# Side-chain changes in a minibinder for an FeS cluster biogenesis protein

The target is an FeS cluster biogenesis domain-containing protein from Bacillaceae.

Target sequence: MKVTITKSAAEVLNKKIGDQQGYLKIQYVTEGLACGSGIPTLLFISSKDETKDVLFETSFRPVIVEKSQMINFDEDLTIDYSDSVNSFQLKSPQQIVNGRMSFIM

Starting binder sequence: SLELVYLWAEELIKMIERIIEVARKVREYGRMGKRGYREYRMYRAEFRKMLRQFRRAFAKYLRALREALQ

Predicted starting complex, target first:
């Protein structure tokens, strides 16, 4: 599994995060969904779980994903930002995985 | 590794539990005829989406299992 952060996404993340210590995390969220399908969400968290999390290097900040949740993702993921919808996006070569991905600090 | 296979098996079980819940809603709204037709179609589409996701996840699980048994 490979994770890429685009220049536009990195610029927006840098503006929001600044010099805060922590980790970017992609989490597949199923709680509170009326239809039952999960949706990827981007988090900024203070600590990682050494037993449950896997770290992927990027050109900006490392991104973590839970081992159990990697089954839900395509092999190659890109975190992008769209100025037109003012939102992060999670993409793969096969599909737009989440065109309006929330960022939660 | 066998630990990853175990973790993914647990995740697949959770996916099946969610699929069963959505299938129950499809049945419930299907029984309502015209009164539940909008919800029936919505949950039927969600059910189909969840089955595609499950098939992809299960294929990954089988690959991981074969690699762990080599």
């Amino acid at each position: 599994m490979k994770v890429t952060i685009t220049k536009s996404a990195a610029e927006v993340l840098n503006k929001k995060i600044g010099d805060q210590q922590g980790y970017l995390k992609i989490q597949y969220v199923t709680e509170g969904l009326a239809c039952g399908s999960g949706i990827p969400t981007l988090l900024f968290i203070s600590s990682k779980d050494e037993t449950k999390d896997v770290l992927f290097e990027t050109s900006f900040r490392p991104v973590i994903v839970e081992k159990s949740q990697m089954i839900n993702f395509d092999e190659d993921l890109t975190i992008d930002y769209s100025d037109s919808v003012n939102s992060f996006q999670l993409k793969s070569p096969q599909q737009i995985v989440n065109g309006r991905m929330s960022f939660i600090m | 590794s066998l630990e990853l296979v175990y973790l993914w098996a647990e995740e697949l079980i959770k996916m099946i539990e969610r699929i069963i819940e959505v299938a129950r809603k499809v049945r419930e709204y299907g029984r309502m005829g015209k009164r539940g037709y909008r919800e029936y179609r919505m949950y039927r589409a969600e059910f189909r989406k969840m089955l595609r996701q499950f098939r992809r996840a299960f294929a990954k699980y089988l690959r991981a299992l074969r690699e762990a048994l080599q």

All structures and changes in binding described here are computed predictions, not measurements.

## 1. Tryptophan 8 to tyrosine

Changing tryptophan 8 to tyrosine, in the binder's first helix, weakens the modelled interaction. Trp8 hydrogen-bonds to the backbone of target Lys67 and packs against Ser68, Met70 and Ile71. Tyrosine keeps only the Met70 and Ile71 contacts, probably because its smaller ring cannot cover the same patch. The starting design remains the running best.

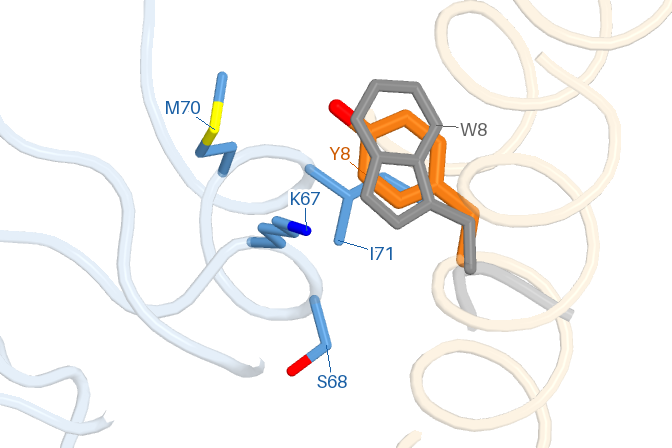
Tryptophan 8 to tyrosine (old side chain gray, new orange) beside target Lys67, Ser68, Met70 and Ile71 (blue). Only one of the repeated predictions is pictured each time, with dashes for its possible hydrogen bonds; the text goes by what most predictions agree on, which may be fewer bonds.

## 2. Alanine 57 to valine

With alanine 57 to valine, in the second helix, the modelled interaction gets weaker. Both residues touch target Ile71. Binder Gln53 gains a hydrogen bond to the target's Asn72 backbone, but binder Trp8 loses Met70, and Glu11 and Leu12 lose Ile71. Valine's branch close to the backbone may disturb the neighbouring packing.

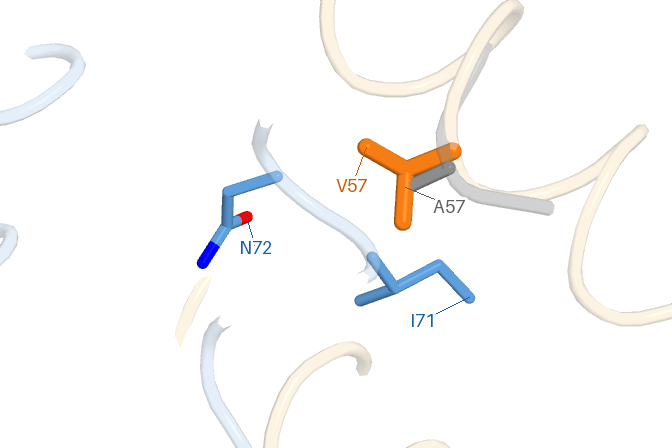
Alanine 57 to valine, with target Ile71 and Asn72.

## 3. Arginine 18 to leucine

Arginine 18 to leucine, in the first helix, gives a weaker modelled interaction. Arginine lies against target loop residues Thr30 and Gly36, whereas the shorter leucine only grazes Gly36. Binder Lys60 also loses its hydrogen bond to the target's Ile71 backbone.

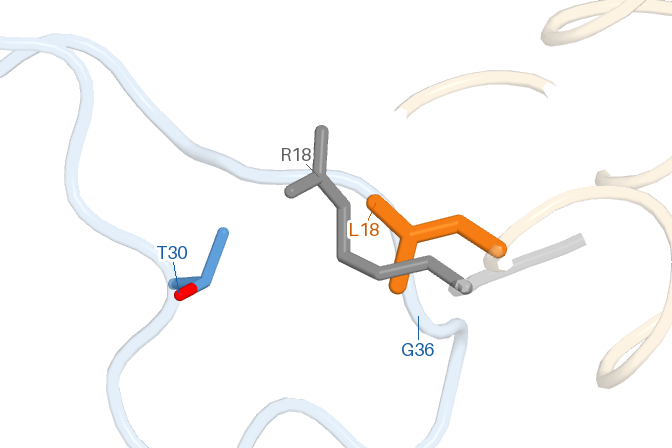
Arginine 18 to leucine, with target Thr30 and Gly36.

## 4. Arginine 18 to glutamate

Changing arginine 18 to glutamate weakens the modelled interaction. Glutamate merely brushes target Thr30, Gly36 and Ser37. Since a nonpolar and an acidic replacement both fall short, arginine's reach, and perhaps its positive charge, appears to suit these loops.

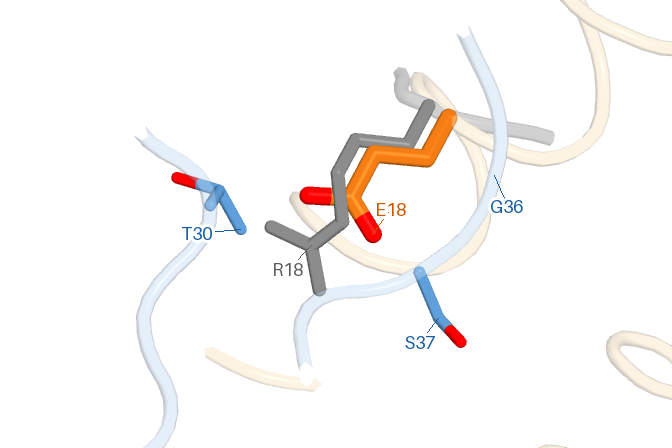
Arginine 18 to glutamate, with target Thr30, Gly36 and Ser37.

## 5. Tryptophan 8 to valine

The mutant carrying tryptophan 8 to valine has a much weaker modelled interaction. No reliable binding arrangement emerges, so its contacts cannot be described. Valine has neither the broad ring that covers the target's helical patch nor a side-chain donor for the Lys67 backbone.

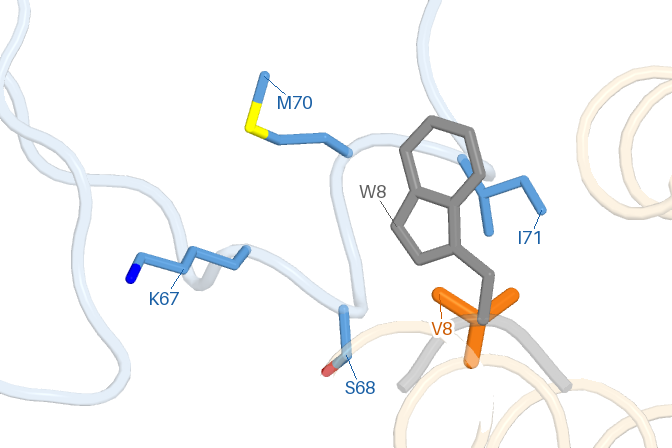
Tryptophan 8 to valine, with target Lys67, Ser68, Met70 and Ile71.

## 6. Methionine 15 to lysine

With methionine 15 to lysine, in the first helix, the modelled interaction gets stronger. Methionine scarcely reaches target Asn72, while lysine hydrogen-bonds to it. Pairing an amino group with this polar amide seems to outweigh the loss of binder Lys60's bond to the Ile71 backbone. This mutant becomes the running best.

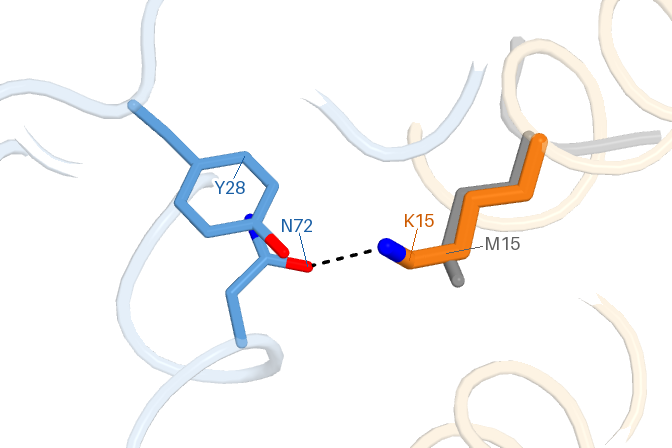
Methionine 15 to lysine, with target Tyr28 and Asn72.

## 7. Arginine 56 to lysine

Arginine 56 to lysine, in the second helix, leaves the modelled interaction about the same. Arginine forms a salt bridge with target Asp74; lysine keeps the charge but only skims Gln95. The bridge apparently contributes little, and the running best is unchanged.

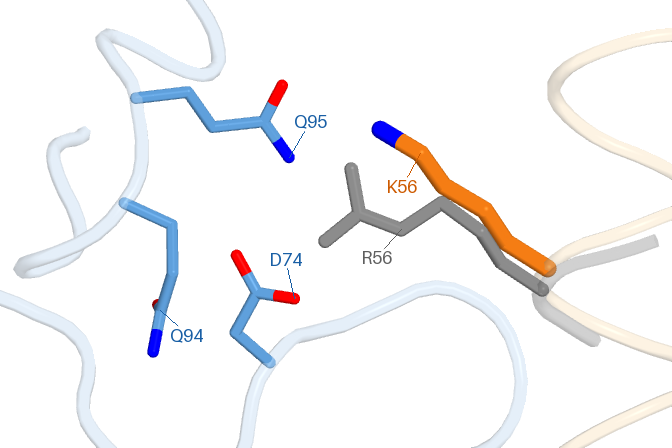
Arginine 56 to lysine, with target Asp74, Gln94 and Gln95.

## 8. Tyrosine 43 to asparagine

Changing tyrosine 43 to asparagine, in the second helix, has little effect on the modelled interaction. Tyrosine has only a glancing contact with target Ala34, and asparagine has no lasting contact, so there seems little to lose. Tyr43 stays.

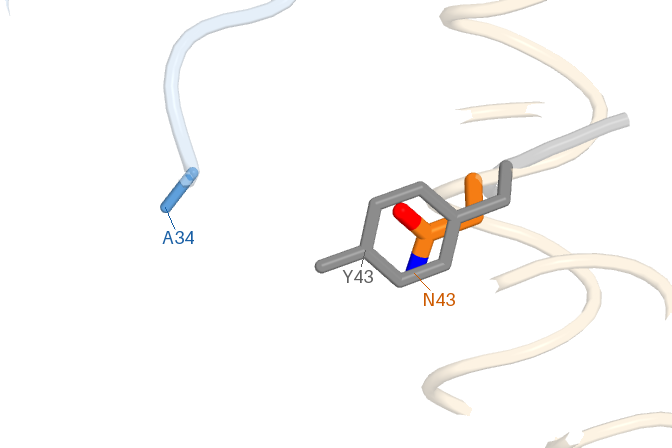
Tyrosine 43 to asparagine, with target Ala34.

## 9. Arginine 56 to asparagine

After arginine 56 to asparagine, the modelled interaction holds roughly level. The short, neutral side chain gives up the salt bridge to target Asp74 and finds no other steady partner. Together with the lysine mutant, this suggests that neither the bridge nor the charge is essential. Arg56 is kept.

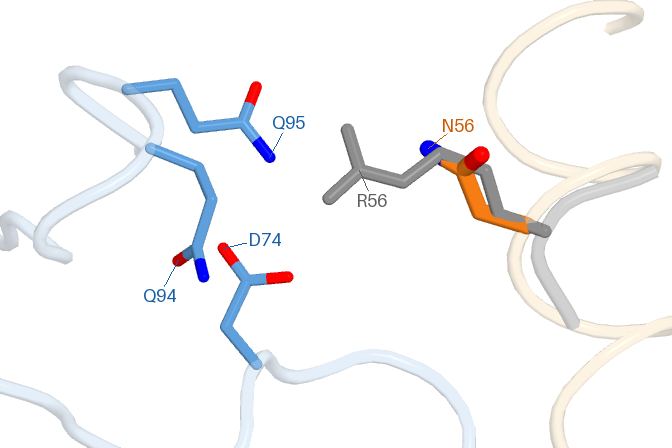
Arginine 56 to asparagine, with target Asp74, Gln94 and Gln95.

## 10. Leucine 12 to phenylalanine

Leucine 12 to phenylalanine, in the first helix, sharply weakens the modelled interaction. The ring still meets target Ile71, as leucine does, but binder Glu11 loses Ile71, Arg18 loses a hydrogen bond to the Gly36 backbone, and Glu46 loses Cys35. Such scattered losses suggest that the extra bulk shifts how the helices sit.

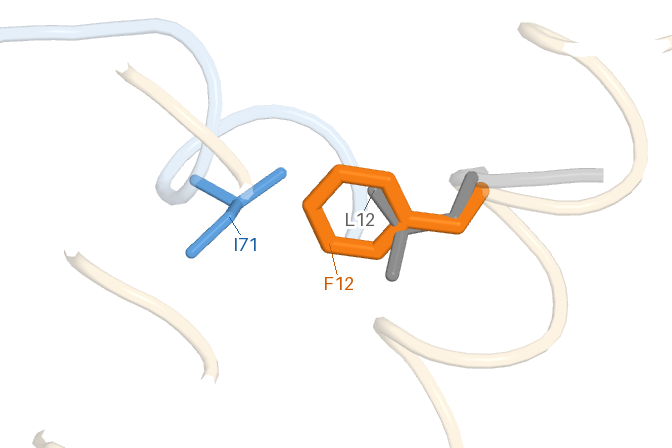
Leucine 12 to phenylalanine, with target Ile71.

## 11. Tryptophan 8 to glutamine

With tryptophan 8 to glutamine, the modelled interaction gets much weaker. Glutamine preserves the bond to the target's Lys67 backbone and touches Ser68 and Ile71, but misses Met70. Binder Leu4 replaces Leu7 against Lys67, and Glu11 gains a hydrogen bond to Asn72. Across the three replacements, aromatic surface appears to matter more than the Lys67 bond, since tyrosine costs least.

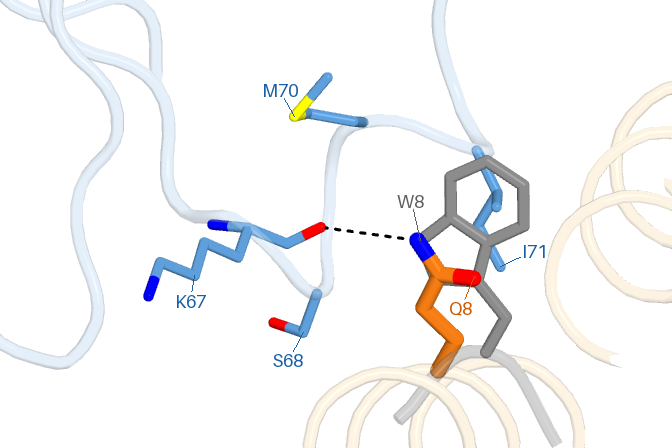
Tryptophan 8 to glutamine, with target Lys67, Ser68, Met70 and Ile71.

## 12. Alanine 57 to tryptophan

Changing alanine 57 to tryptophan barely alters the modelled interaction. The contact with target Ile71 persists, binder Glu11 moves from Ile71 to Ser68, and Lys60 regains its bond to the Ile71 backbone. Size alone therefore cannot explain the valine result; branching near the backbone is a likelier cause. Ala57 stays.

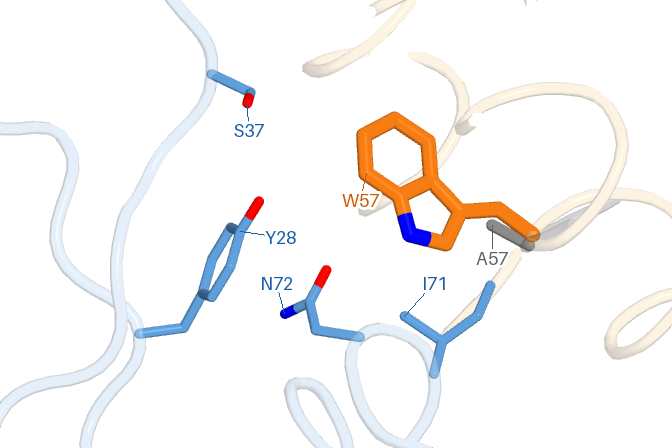
Alanine 57 to tryptophan, with target Tyr28, Ser37, Ile71 and Asn72.

## 13. Lysine 60 to proline

A weaker modelled interaction follows lysine 60 to proline, in the second helix. In the running best, lysine hydrogen-bonds to the backbones of target Met70 and Phe73 and rests on Ile71. Proline cannot donate these bonds, hardly reaches Ile71 and may distort the helix. Binder Glu11 gains a bond to Asn72, but Leu7 loses Lys67 and Arg18 loses its Gly36 bond.

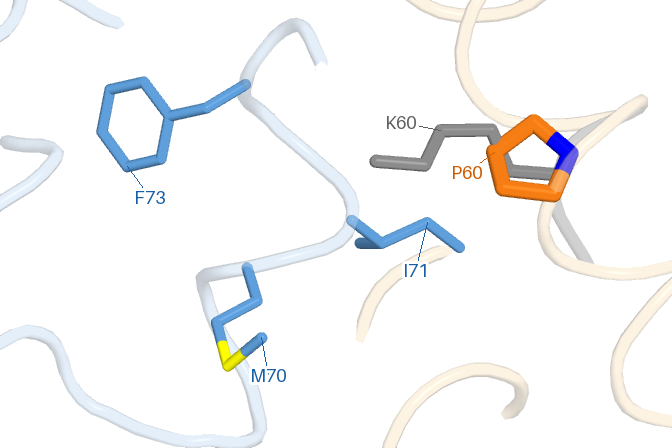
Lysine 60 to proline, with target Met70, Ile71 and Phe73.

## 14. Glutamate 46 to aspartate

Glutamate 46 to aspartate, in the second helix, leaves the modelled interaction essentially unchanged. Glutamate lies against target Cys35 in the running best. Aspartate instead packs against Gly36 and hydrogen-bonds to the Gly36 and Ser37 backbones and the Ser37 side chain. The contacts do not explain why these extra bonds bring no gain. Glu46 is retained.

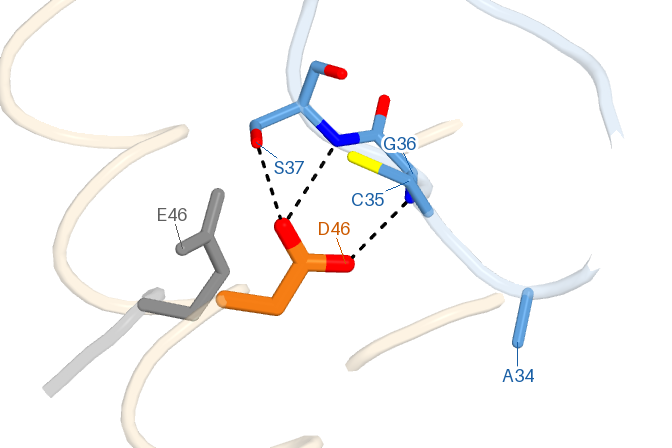
Glutamate 46 to aspartate, with target Ala34, Cys35, Gly36 and Ser37.

## 15. Glutamine 53 to glutamate

Changing glutamine 53 to glutamate, in the second helix, strengthens the modelled interaction. Glutamine only brushes target Tyr28 and Ser37, whereas glutamate, a stronger acceptor, hydrogen-bonds to Ser37. New bonds also join binder Glu11 to Asn72 and Lys15 to Tyr28, while Glu46 shifts from Cys35 to Gly36 and Leu7 loses Lys67. The gain plausibly comes from this wider polar network. This mutant becomes the running best.

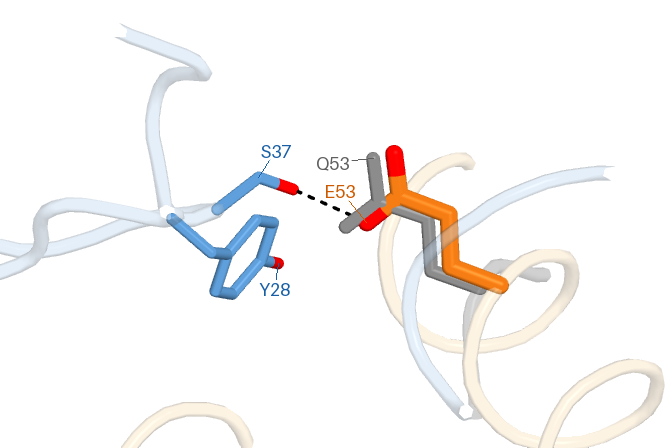
Glutamine 53 to glutamate, with target Tyr28 and Ser37.

## 16. Leucine 4 to alanine

With leucine 4 to alanine, near the start of the first helix, the modelled interaction gets far weaker. Leucine only grazes target Lys67, and alanine makes no stable contact. So small a difference in contacts does not explain the large loss.

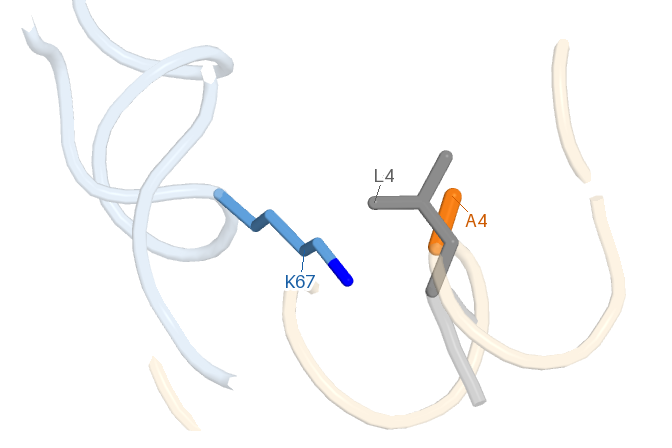
Leucine 4 to alanine, with target Lys67.

## The resulting design

The best design carries methionine 15 to lysine and glutamine 53 to glutamate. Its interface is confidently predicted, and its modelled interaction is far stronger than the starting design's.

Final binder sequence: SLELVYLWAEELIKKIERIIEVARKVREYGRMGKRGYREYRMYRAEFRKMLREFRRAFAKYLRALREALQ

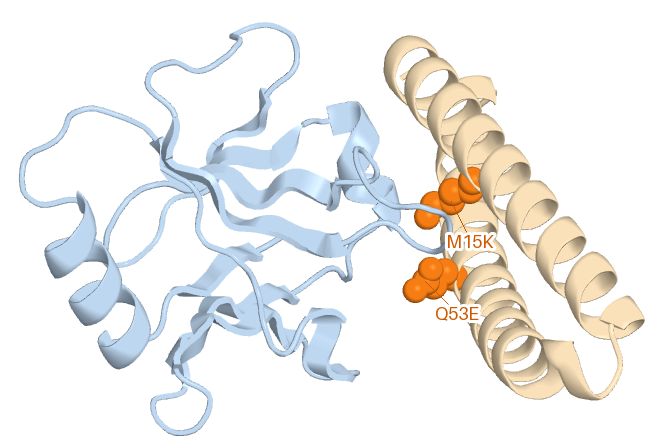
The whole final complex, with the target pale blue, the binder pale orange and side chains that differ from the start as orange spheres.

## What this target wants from a binder

On the target's helical patch from Lys67 to Ile71, the predictions favor a large aromatic hydrogen-bond donor, Trp8, with moderate aliphatic bulk at Leu12 and a long donor, Lys60, reaching the target backbone. Alanine suffices at binder position 57, though tryptophan is tolerated.

Beside this patch they favor polar partners: binder Lys15 for target Tyr28 and Asn72, Glu53 for Ser37, and the long Arg18 for Thr30 and Gly36. Either acid serves at binder position 46, while positions 43 and 56 tolerate the replacements tried.

The predictions argue against shrinking Trp8, shortening Arg18, or placing phenylalanine at 12, valine at 57 or proline at 60. They also favor keeping Leu4, despite its slight contact with the target.